The target, a pyocin immunity protein from Xanthomonas: MNILDSLISMLGQEEQVVTNIFGEDFISGSGVSRDVGPLGDRVYYSLVNDGIELIFSDNRLAQITLHIKPGDDFRSYDGNLPAGLSNEMYFDEVVGLLGSPDVSGGGNDDPLLGCIYPWIKYENMCPKIHIEMGFKGGIERISLS

The starting minibinder, 63 residues long: MIRFLSMREEYKEIVKRAVDYLEDNDDDFEDILERLLENFYDDEFAYDLAFEVLEIYKRRKRQ

Co-folded model of the target and the binder:
Amino acid sequence: MNILDSLISMLGQEEQVVTNIFGEDFISGSGVSRDVGPLGDRVYYSLVNDGIELIFSDNRLAQITLHIKPGDDFRSYDGNLPAGLSNEMYFDEVVGLLGSPDVSGGGNDDPLLGCIYPWIKYENMCPKIHIEMGFKGGIERISLS
Amino acid sequence: MIRFLSMREEYKEIVKRAVDYLEDNDDDFEDILERLLENFYDDEFAYDLAFEVLEIYKRRKRQ
Repeated sequence: MNILDSLISMLGQEEQVVTNIFGEDFISGSGVSRDVGPLGDRVYYSLVNDGIELIFSDNRLAQITLHIKPGDDFRSYDGNLPAGLSNEMYFDEVVGLLGSPDVSGGGNDDPLLGCIYPWIKYENMCPKIHIEMGFKGGIERISLS
Repeated sequence: MIRFLSMREEYKEIVKRAVDYLEDNDDDFEDILERLLENFYDDEFAYDLAFEVLEIYKRRKRQ
């Protein structure tokens, strides 16, 4: 079983459960940030060497983000992608594989949200899949929730 | 060309811009919420960000 399949199986699990299963060396060895807010804490685990970002909301794993293209701090995720996706796919190939997205957006500058890359979302899959495409149409990030 | 940020950094920038927007547009919180709901993959998460924006804005207004 690969690391991604194990992480997907932990969606909705408490932070303590996830860290106990994966061990402190894997999880704690990466950056951890806690943002205290009015609705509760958001906790970010930055697995920068793996290109994986874990987001806990309400003390439960709410999102796994795979950084496919290199960015500021993260190396590219180079493991198997979910749902048969390939890091070489462009928009047309993703749609050919997964079908028409349930929701799509982005591809513009939003005065409120800033520059939003084109994105598509598959809300009826388990886990749900959100794919951010580059302006050139390749896969930049994948978020599972 | 805009470089991808970590999700944490991206969310913090959105919250910051949204608070500034409320200050400039007289408490138009429904516009903030609508835009977040339209552009985020999960409505519950969009609500979380929107409430964070509102709480920060209310604290600034009380000062």

The site lay across the target's strands, where charged residues such as Asp35, Arg42, Glu132 and Arg141 mixed with Tyr44, Ile55 and His130. Flanking loops supplied nonpolar side chains, including Leu39, Leu112 and Leu113. The binder met this surface with an N-terminal loop, three helices and the loop linking helices 2 and 3. All structures and outcomes here are a model's predictions, and none was measured in a laboratory.

The first design, F4L+R8Y, left computed binding about level. In the binder's N-terminal loop, Leu4 retained Phe4's contact with target Tyr117 and reached Lys69, but lost Glu132, Glu140 and Arg141. On helix 1, Tyr8 gave up Arg8's salt bridge to target Asp35 while still lying against Ser33 and Tyr44. The starting design remained the running best.

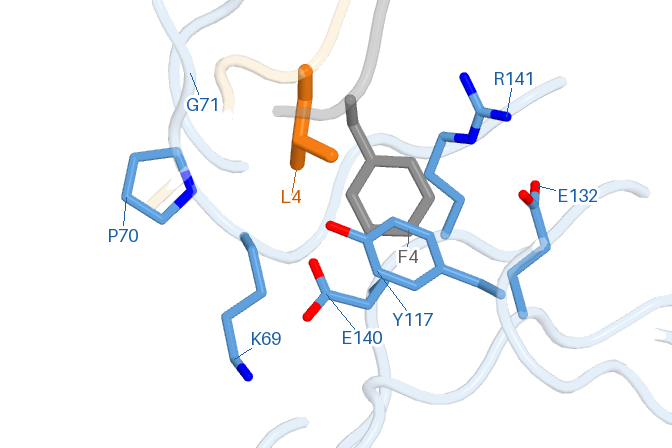
F4L near target Lys69, Tyr117 and Arg141, with the old side chain in gray, the new one in orange and target residues in blue. Dashes in these pictures mark polar contacts in a single prediction; the discussion ignores those that don't recur across predictions.

E38Q+Y41R also made little difference to the prediction and was not kept. Binder Glu38, on helix 2, had only grazed target Trp119, while Tyr41, in the following loop, had rested on His130 and hydrogen-bonded to Lys121 through its backbone. The model could not place this variant reliably, so the tie says little about either position.

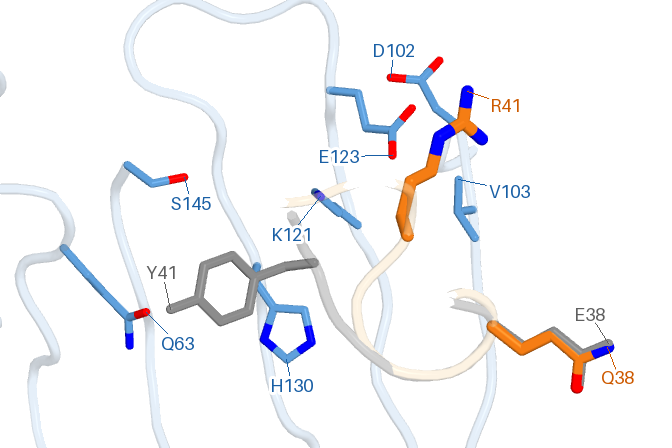
E38Q+Y41R laid onto the earlier design's pose, near target Lys121, Glu123 and His130.

With R35Q, computed binding went down. Arg35 on binder helix 2 had formed a salt bridge with target Asp110 and leaned against Leu112. Glutamine is shorter and uncharged, which may explain the drop, although the variant's pose was uncertain.

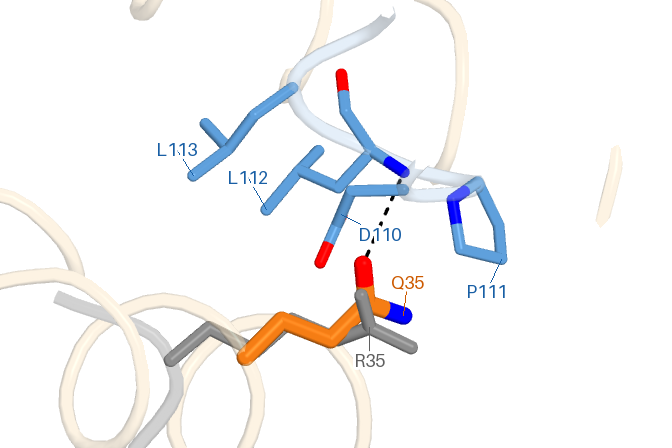
R35Q beside target Asp110, Pro111, Leu112 and Leu113.

L49Q+E52Y came out behind in the prediction. Both helix 3 residues had faced target Arg42, Leu49 from the fringe and Glu52 in a salt bridge. Losing that charge pair is a plausible cause, but the swaps came together and gave no dependable pose.

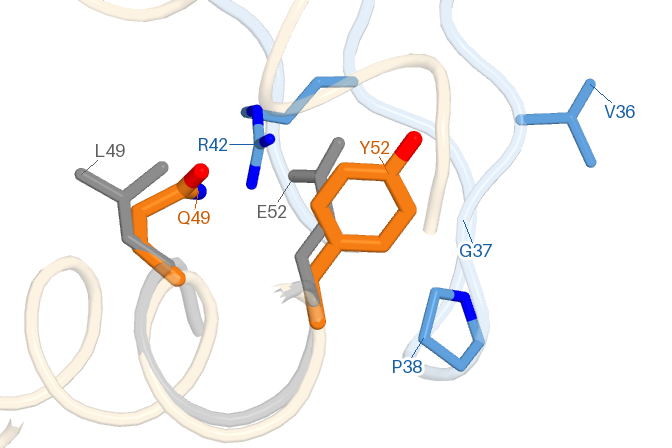
L49Q+E52Y superimposed on the earlier design's pose, near target Pro38 and Arg42.

R8T+R35P was computed to be unfavorable. It removed the binder arginines that had paired with target Asp35 and Asp110, and put a proline into helix 2, where it could disrupt backbone hydrogen bonding. With the pose unresolved, these costs could not be separated.

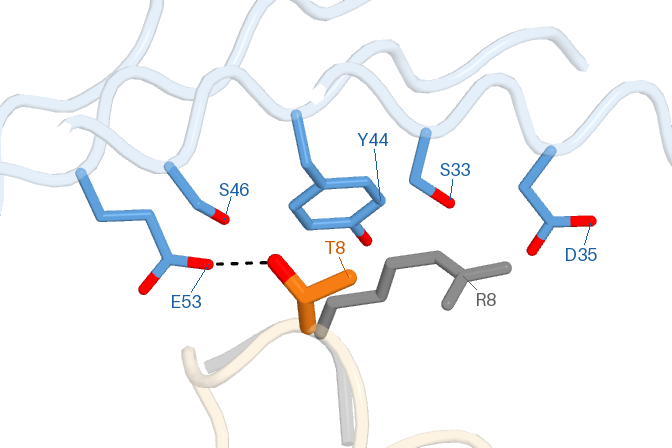
R8T near target Ser33, Asp35, Tyr44 and Glu53.

The modelled interface deteriorated with R8F+E9N. On helix 1, Asn9 removed a negative charge that had sat near target Asp73, while Phe8 could not pair with Asp35. Since Tyr8 had been tolerated earlier without that salt bridge, its loss is an incomplete explanation, and the pose was too uncertain to offer another.

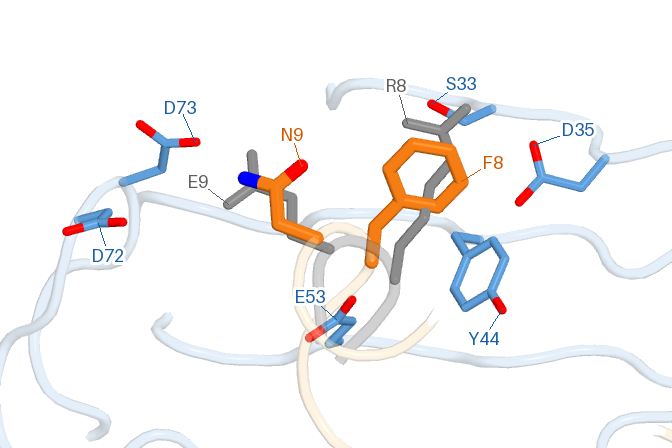
R8F+E9N overlaid on the earlier design's pose, near target Asp35, Tyr44 and Asp73.

I2P+L5A raised computed binding and became the running best. In the N-terminal loop, Ile2 had touched target Cys115 and made a backbone hydrogen bond to Tyr117, which Pro2 merely brushed. Ala5 lay against target Asp73, whereas Leu5's backbone had bonded to Arg141. Binder Lys12 also lost its salt bridge to target Asp35. These contacts do not explain the gain, though proline may have stiffened the loop in a useful shape.

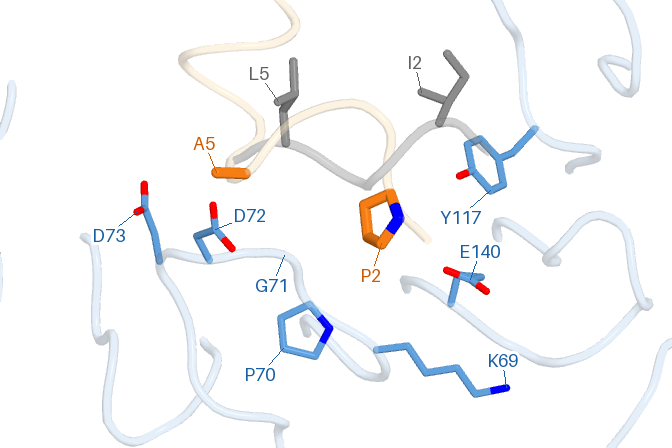
I2P+L5A near target Asp73 and Tyr117, with the old binder laid onto the new pose.

D42N came out ahead in the prediction and was carried forward. In the loop between helices 2 and 3, Asp42 had been marginally in contact with target Lys121, while Asn42 sat loosely by Ala62, Gln63 and Ser145. Binder Ala18 gained contact with target Leu112, and Glu44 a hydrogen bond to Ser57. A neutral amide probably suited this uncharged patch and eased the crowding of negative charge in the binder's loop.

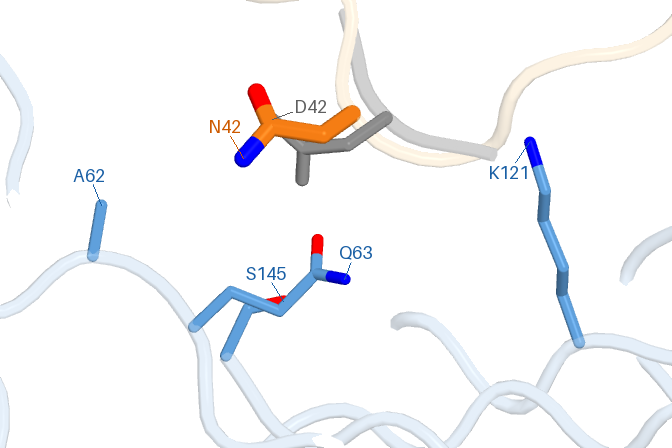
D42N among target Ala62, Gln63, Lys121 and Ser145.

Computed binding fell with M7N. Met7 on helix 1 had nestled against target Glu53, Ile55, Thr65 and Arg141, with a backbone hydrogen bond to Glu53. Asn7 only skimmed Tyr44 and Glu53. The shorter, polar side chain seemed unable to fill the space that methionine had occupied.

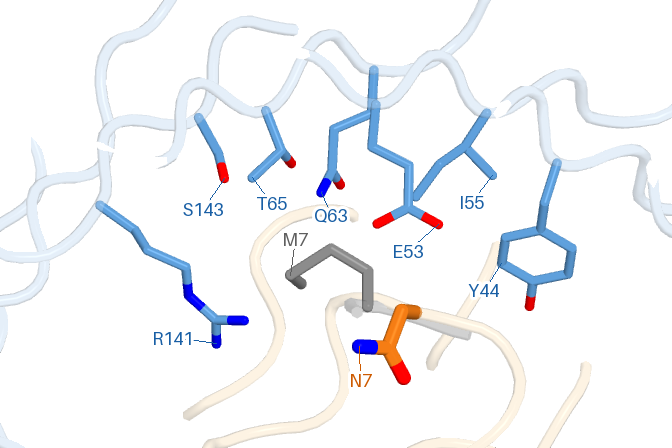
M7N facing target Glu53, Ile55, Thr65 and Arg141.

With E10L+I14Y, the modelled interface improved greatly, making this the running best. On helix 1, Glu10 had formed a salt bridge with target Arg141 but also sat near the like-charged Glu132, and Leu10 had little contact with either. Tyr14 preserved Ile14's contact with target Leu113 and extended to Ile116, while binder Met1 settled against Cys115, Ile116 and Tyr117. Relief of repulsion and broader nonpolar contact could both have contributed.

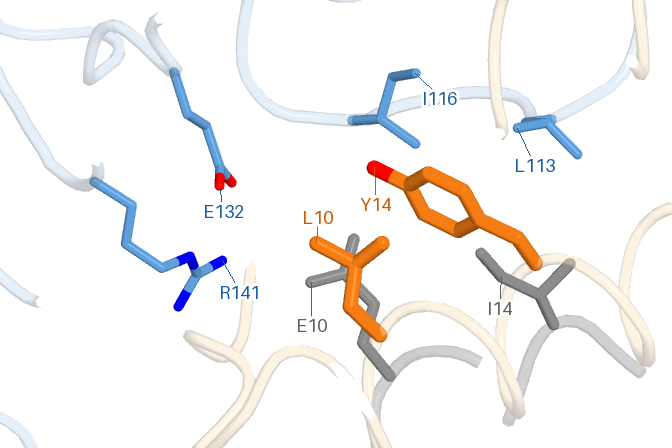
E10L+I14Y with target Leu113, Ile116, Glu132 and Arg141.

R17F+E44K sent computed binding sharply down. Arg17 on helix 1 had hydrogen-bonded to the backbone of target Leu113 and Cys115, whereas Phe17 could only lie against Leu113 and Gly114. In the binder's interhelical loop, Lys44 traded Glu44's contact with target Ala62 for a salt bridge to Asp58. The lost hydrogen bonds may have outweighed the new charge pair, though neither swap was tested alone.

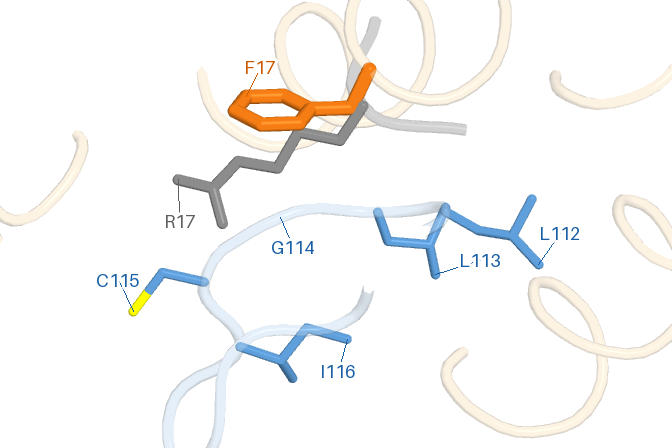
R17F beside target Leu113, Gly114 and Cys115.

Y41P+D48A fell far behind in the prediction. Binder Pro41 kept the backbone bond to target Lys121 and the contact with His130, and added Ser143. On helix 3, however, Asp48 had lain against target Gly37 and Leu39, hydrogen-bonded to Leu39's backbone and formed a salt bridge with Arg42. Ala48 hardly reached that patch, making it the more visible loss.

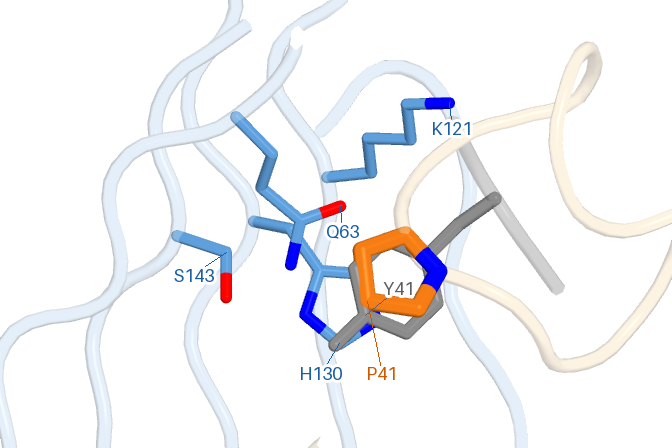
Y41P near target Lys121, His130 and Ser143.

R3H+N39R was computed to be unfavorable. In the N-terminal loop, Arg3 had paired with target Glu140 and hydrogen-bonded to the backbone of Lys69 and Pro70, while His3 only grazed Gly71 and Asp72. On helix 2, Arg39 gained a salt bridge to target Asp110 but abandoned Asn39's contact with Leu113 and hydrogen bond to Trp119. The new pairing apparently did not compensate.

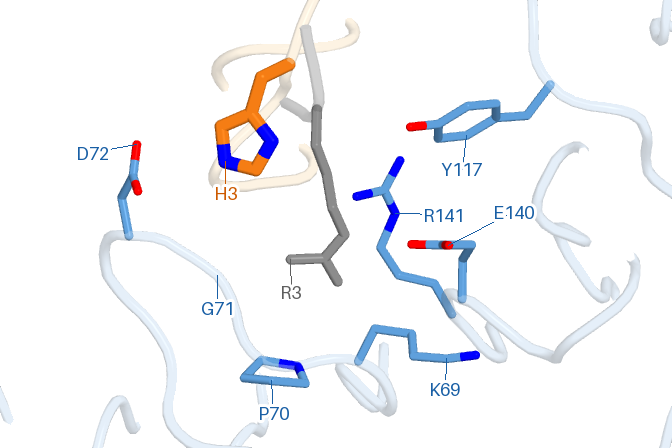
R3H near target Lys69, Pro70, Asp72 and Glu140.

Computed binding dropped steeply with L10E+I32V. Binder Glu10 regained its salt bridge to target Arg141, and Val32 on helix 2 still touched Leu112, as Ile32 had. Binder Met1 lost contact with target Ile116 and Phe135. The result hints that leucine at position 10 had contributed to the earlier gain, although the smaller valine could share the blame.

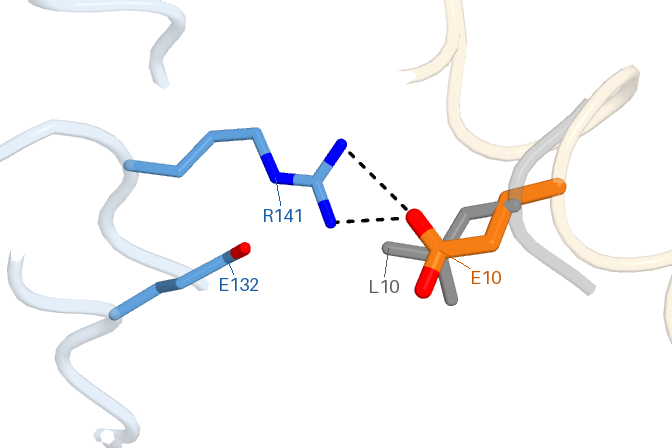
L10E beside target Glu132 and Arg141.

The modelled interface deteriorated with E38I+Y41P. Binder Ile38 stayed at the fringe, near target Val103 and Trp119, and Pro41 again preserved the contacts with Lys121 and His130. Binder Asp43 came close to the like-charged target Glu123. The smaller drop than with Y41P+D48A suggests that Asp48 mattered, but neither design isolated the proline.

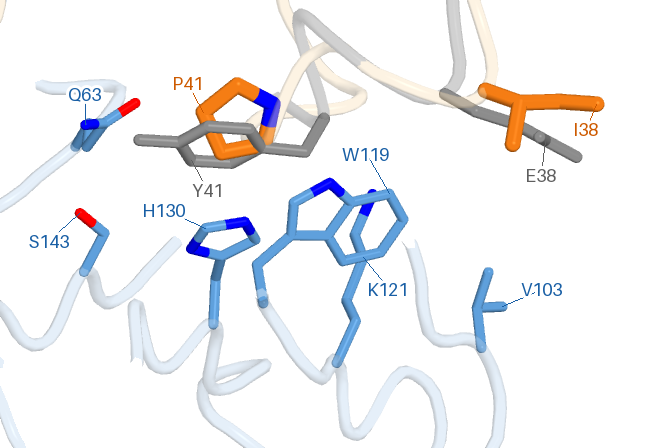
E38I+Y41P near target Val103, Trp119, Lys121 and His130.

F4K lowered computed binding. Binder Phe4 had made a backbone hydrogen bond to target Arg141, whereas Lys4 touched Gly71 and bonded to Asp72's backbone. Binder Pro2 displaced Met1 from target Cys115, Ile116 and Tyr117. Given that leucine had been tolerated here in an earlier pair, a charged side chain may have shifted the loop into a poorer arrangement.

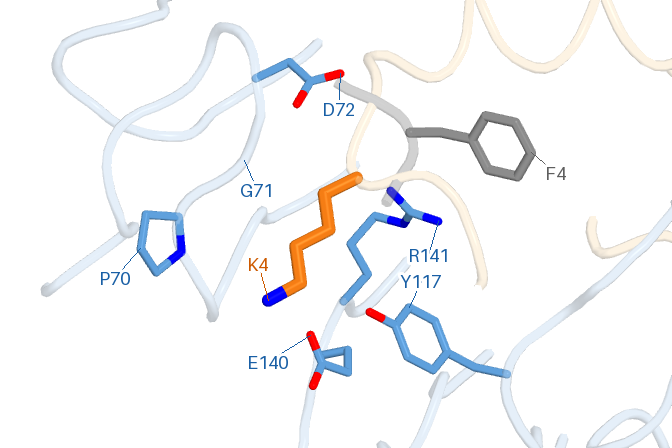
F4K near target Gly71, Asp72 and Arg141.

Y47E came out behind in the prediction. Old and new side chains on helix 3 were both only marginally in contact with target Leu39, so local contacts do not explain it. Binder Ile32 and Arg35 lost target Leu112, and Asn39 moved from Leu113 to Leu112, suggesting an indirect effect on how helix 2 sat.

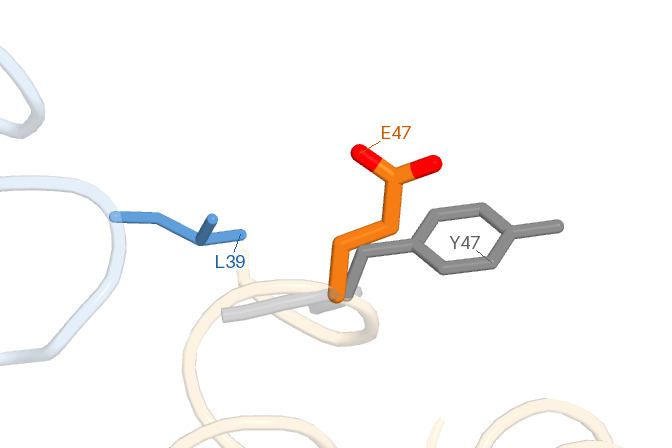
Y47E next to target Leu39.

Y41D was computed to be strongly unfavorable. Binder Asp41 still touched target His130 and gained hydrogen bonds to Gln63 and Ser143, but lost its backbone bond to Lys121. Its neighbors suffered too: Asn42 lost its bond to target Gln63, Asp43 its salt bridge to Lys128, and Glu44 its contact with Ala62. Replacing the ring with another acid probably unsettled this already acidic loop.

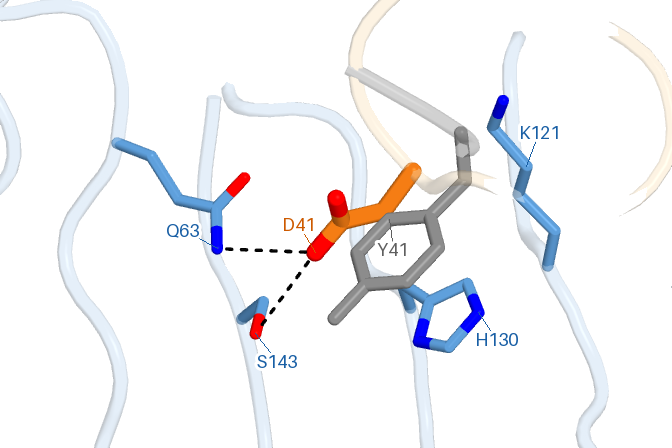
Y41D among target Gln63, Lys121, His130 and Ser143.

With R3N+L36W, computed binding went down markedly. Binder Asn3 lay against target Tyr117, giving up Arg3's links to Lys69, Pro70 and Glu140, and Met1 left its nonpolar patch. On helix 2, Trp36 added target Leu113 to the Leu112 contact that Leu36 had made. Both replacements of Arg3 thus accompanied a decline, though each had a partner swap.

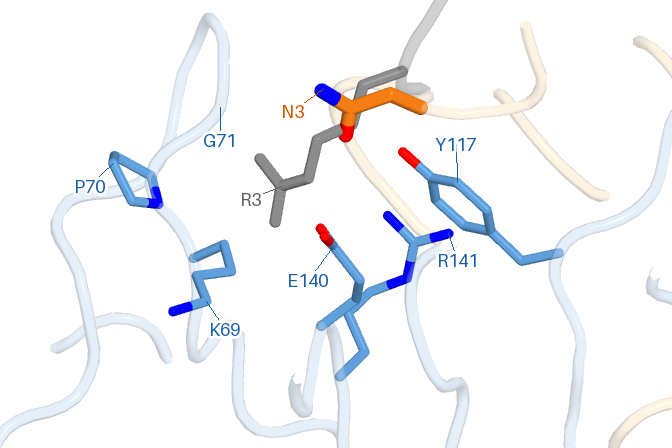
R3N near target Lys69, Pro70, Tyr117 and Glu140.

The best design overall carried I2P+L5A+D42N+E10L+I14Y. It came out far ahead of the start in the prediction, with a confidently modelled interface.

Its sequence: MPRFASMRELYKEYVKRAVDYLEDNDDDFEDILERLLENFYNDEFAYDLAFEVLEIYKRRKRQ

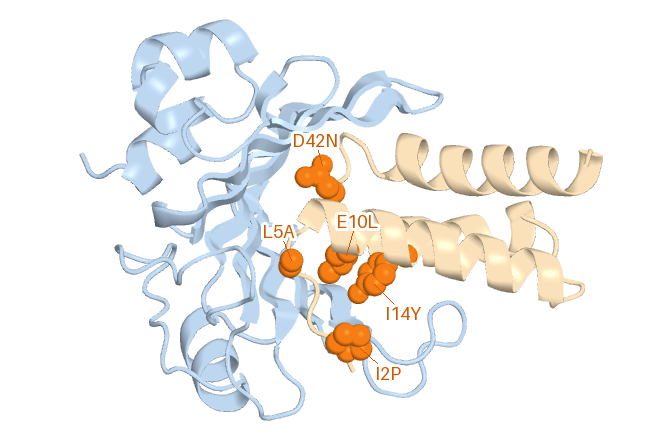
The whole final complex, with the target in pale blue, the binder in pale orange and side chains that differ from the start as orange spheres.

For this target, the predictions favored nonpolar cover for the loop from Leu112 to Tyr117, supplied by binder Met1, Tyr14, Tyr21, Ile32 and Leu36. Over the strands, they favored a long nonpolar side chain at binder position 7, tyrosine at 41 and a neutral amide at 42. Phe45 also lay across these strands but was never varied. On evidence from paired swaps, leucine was preferred to glutamate at position 10, despite the salt bridge forgone.

The favored polar contacts, also inferred mostly from pairs, were those of binder Arg3 with target Glu140 and nearby backbone, Arg17 with the backbone of Leu113 and Cys115, Asn39 with Trp119, and Asp48 and Glu52 with Arg42. Arginine was also preferred to glutamine at binder position 35. The predictions argued against a short polar residue at 7, lysine at 4 and acids at 41, 42 or 47, and a new salt bridge was no guarantee of a better design when existing contacts were lost.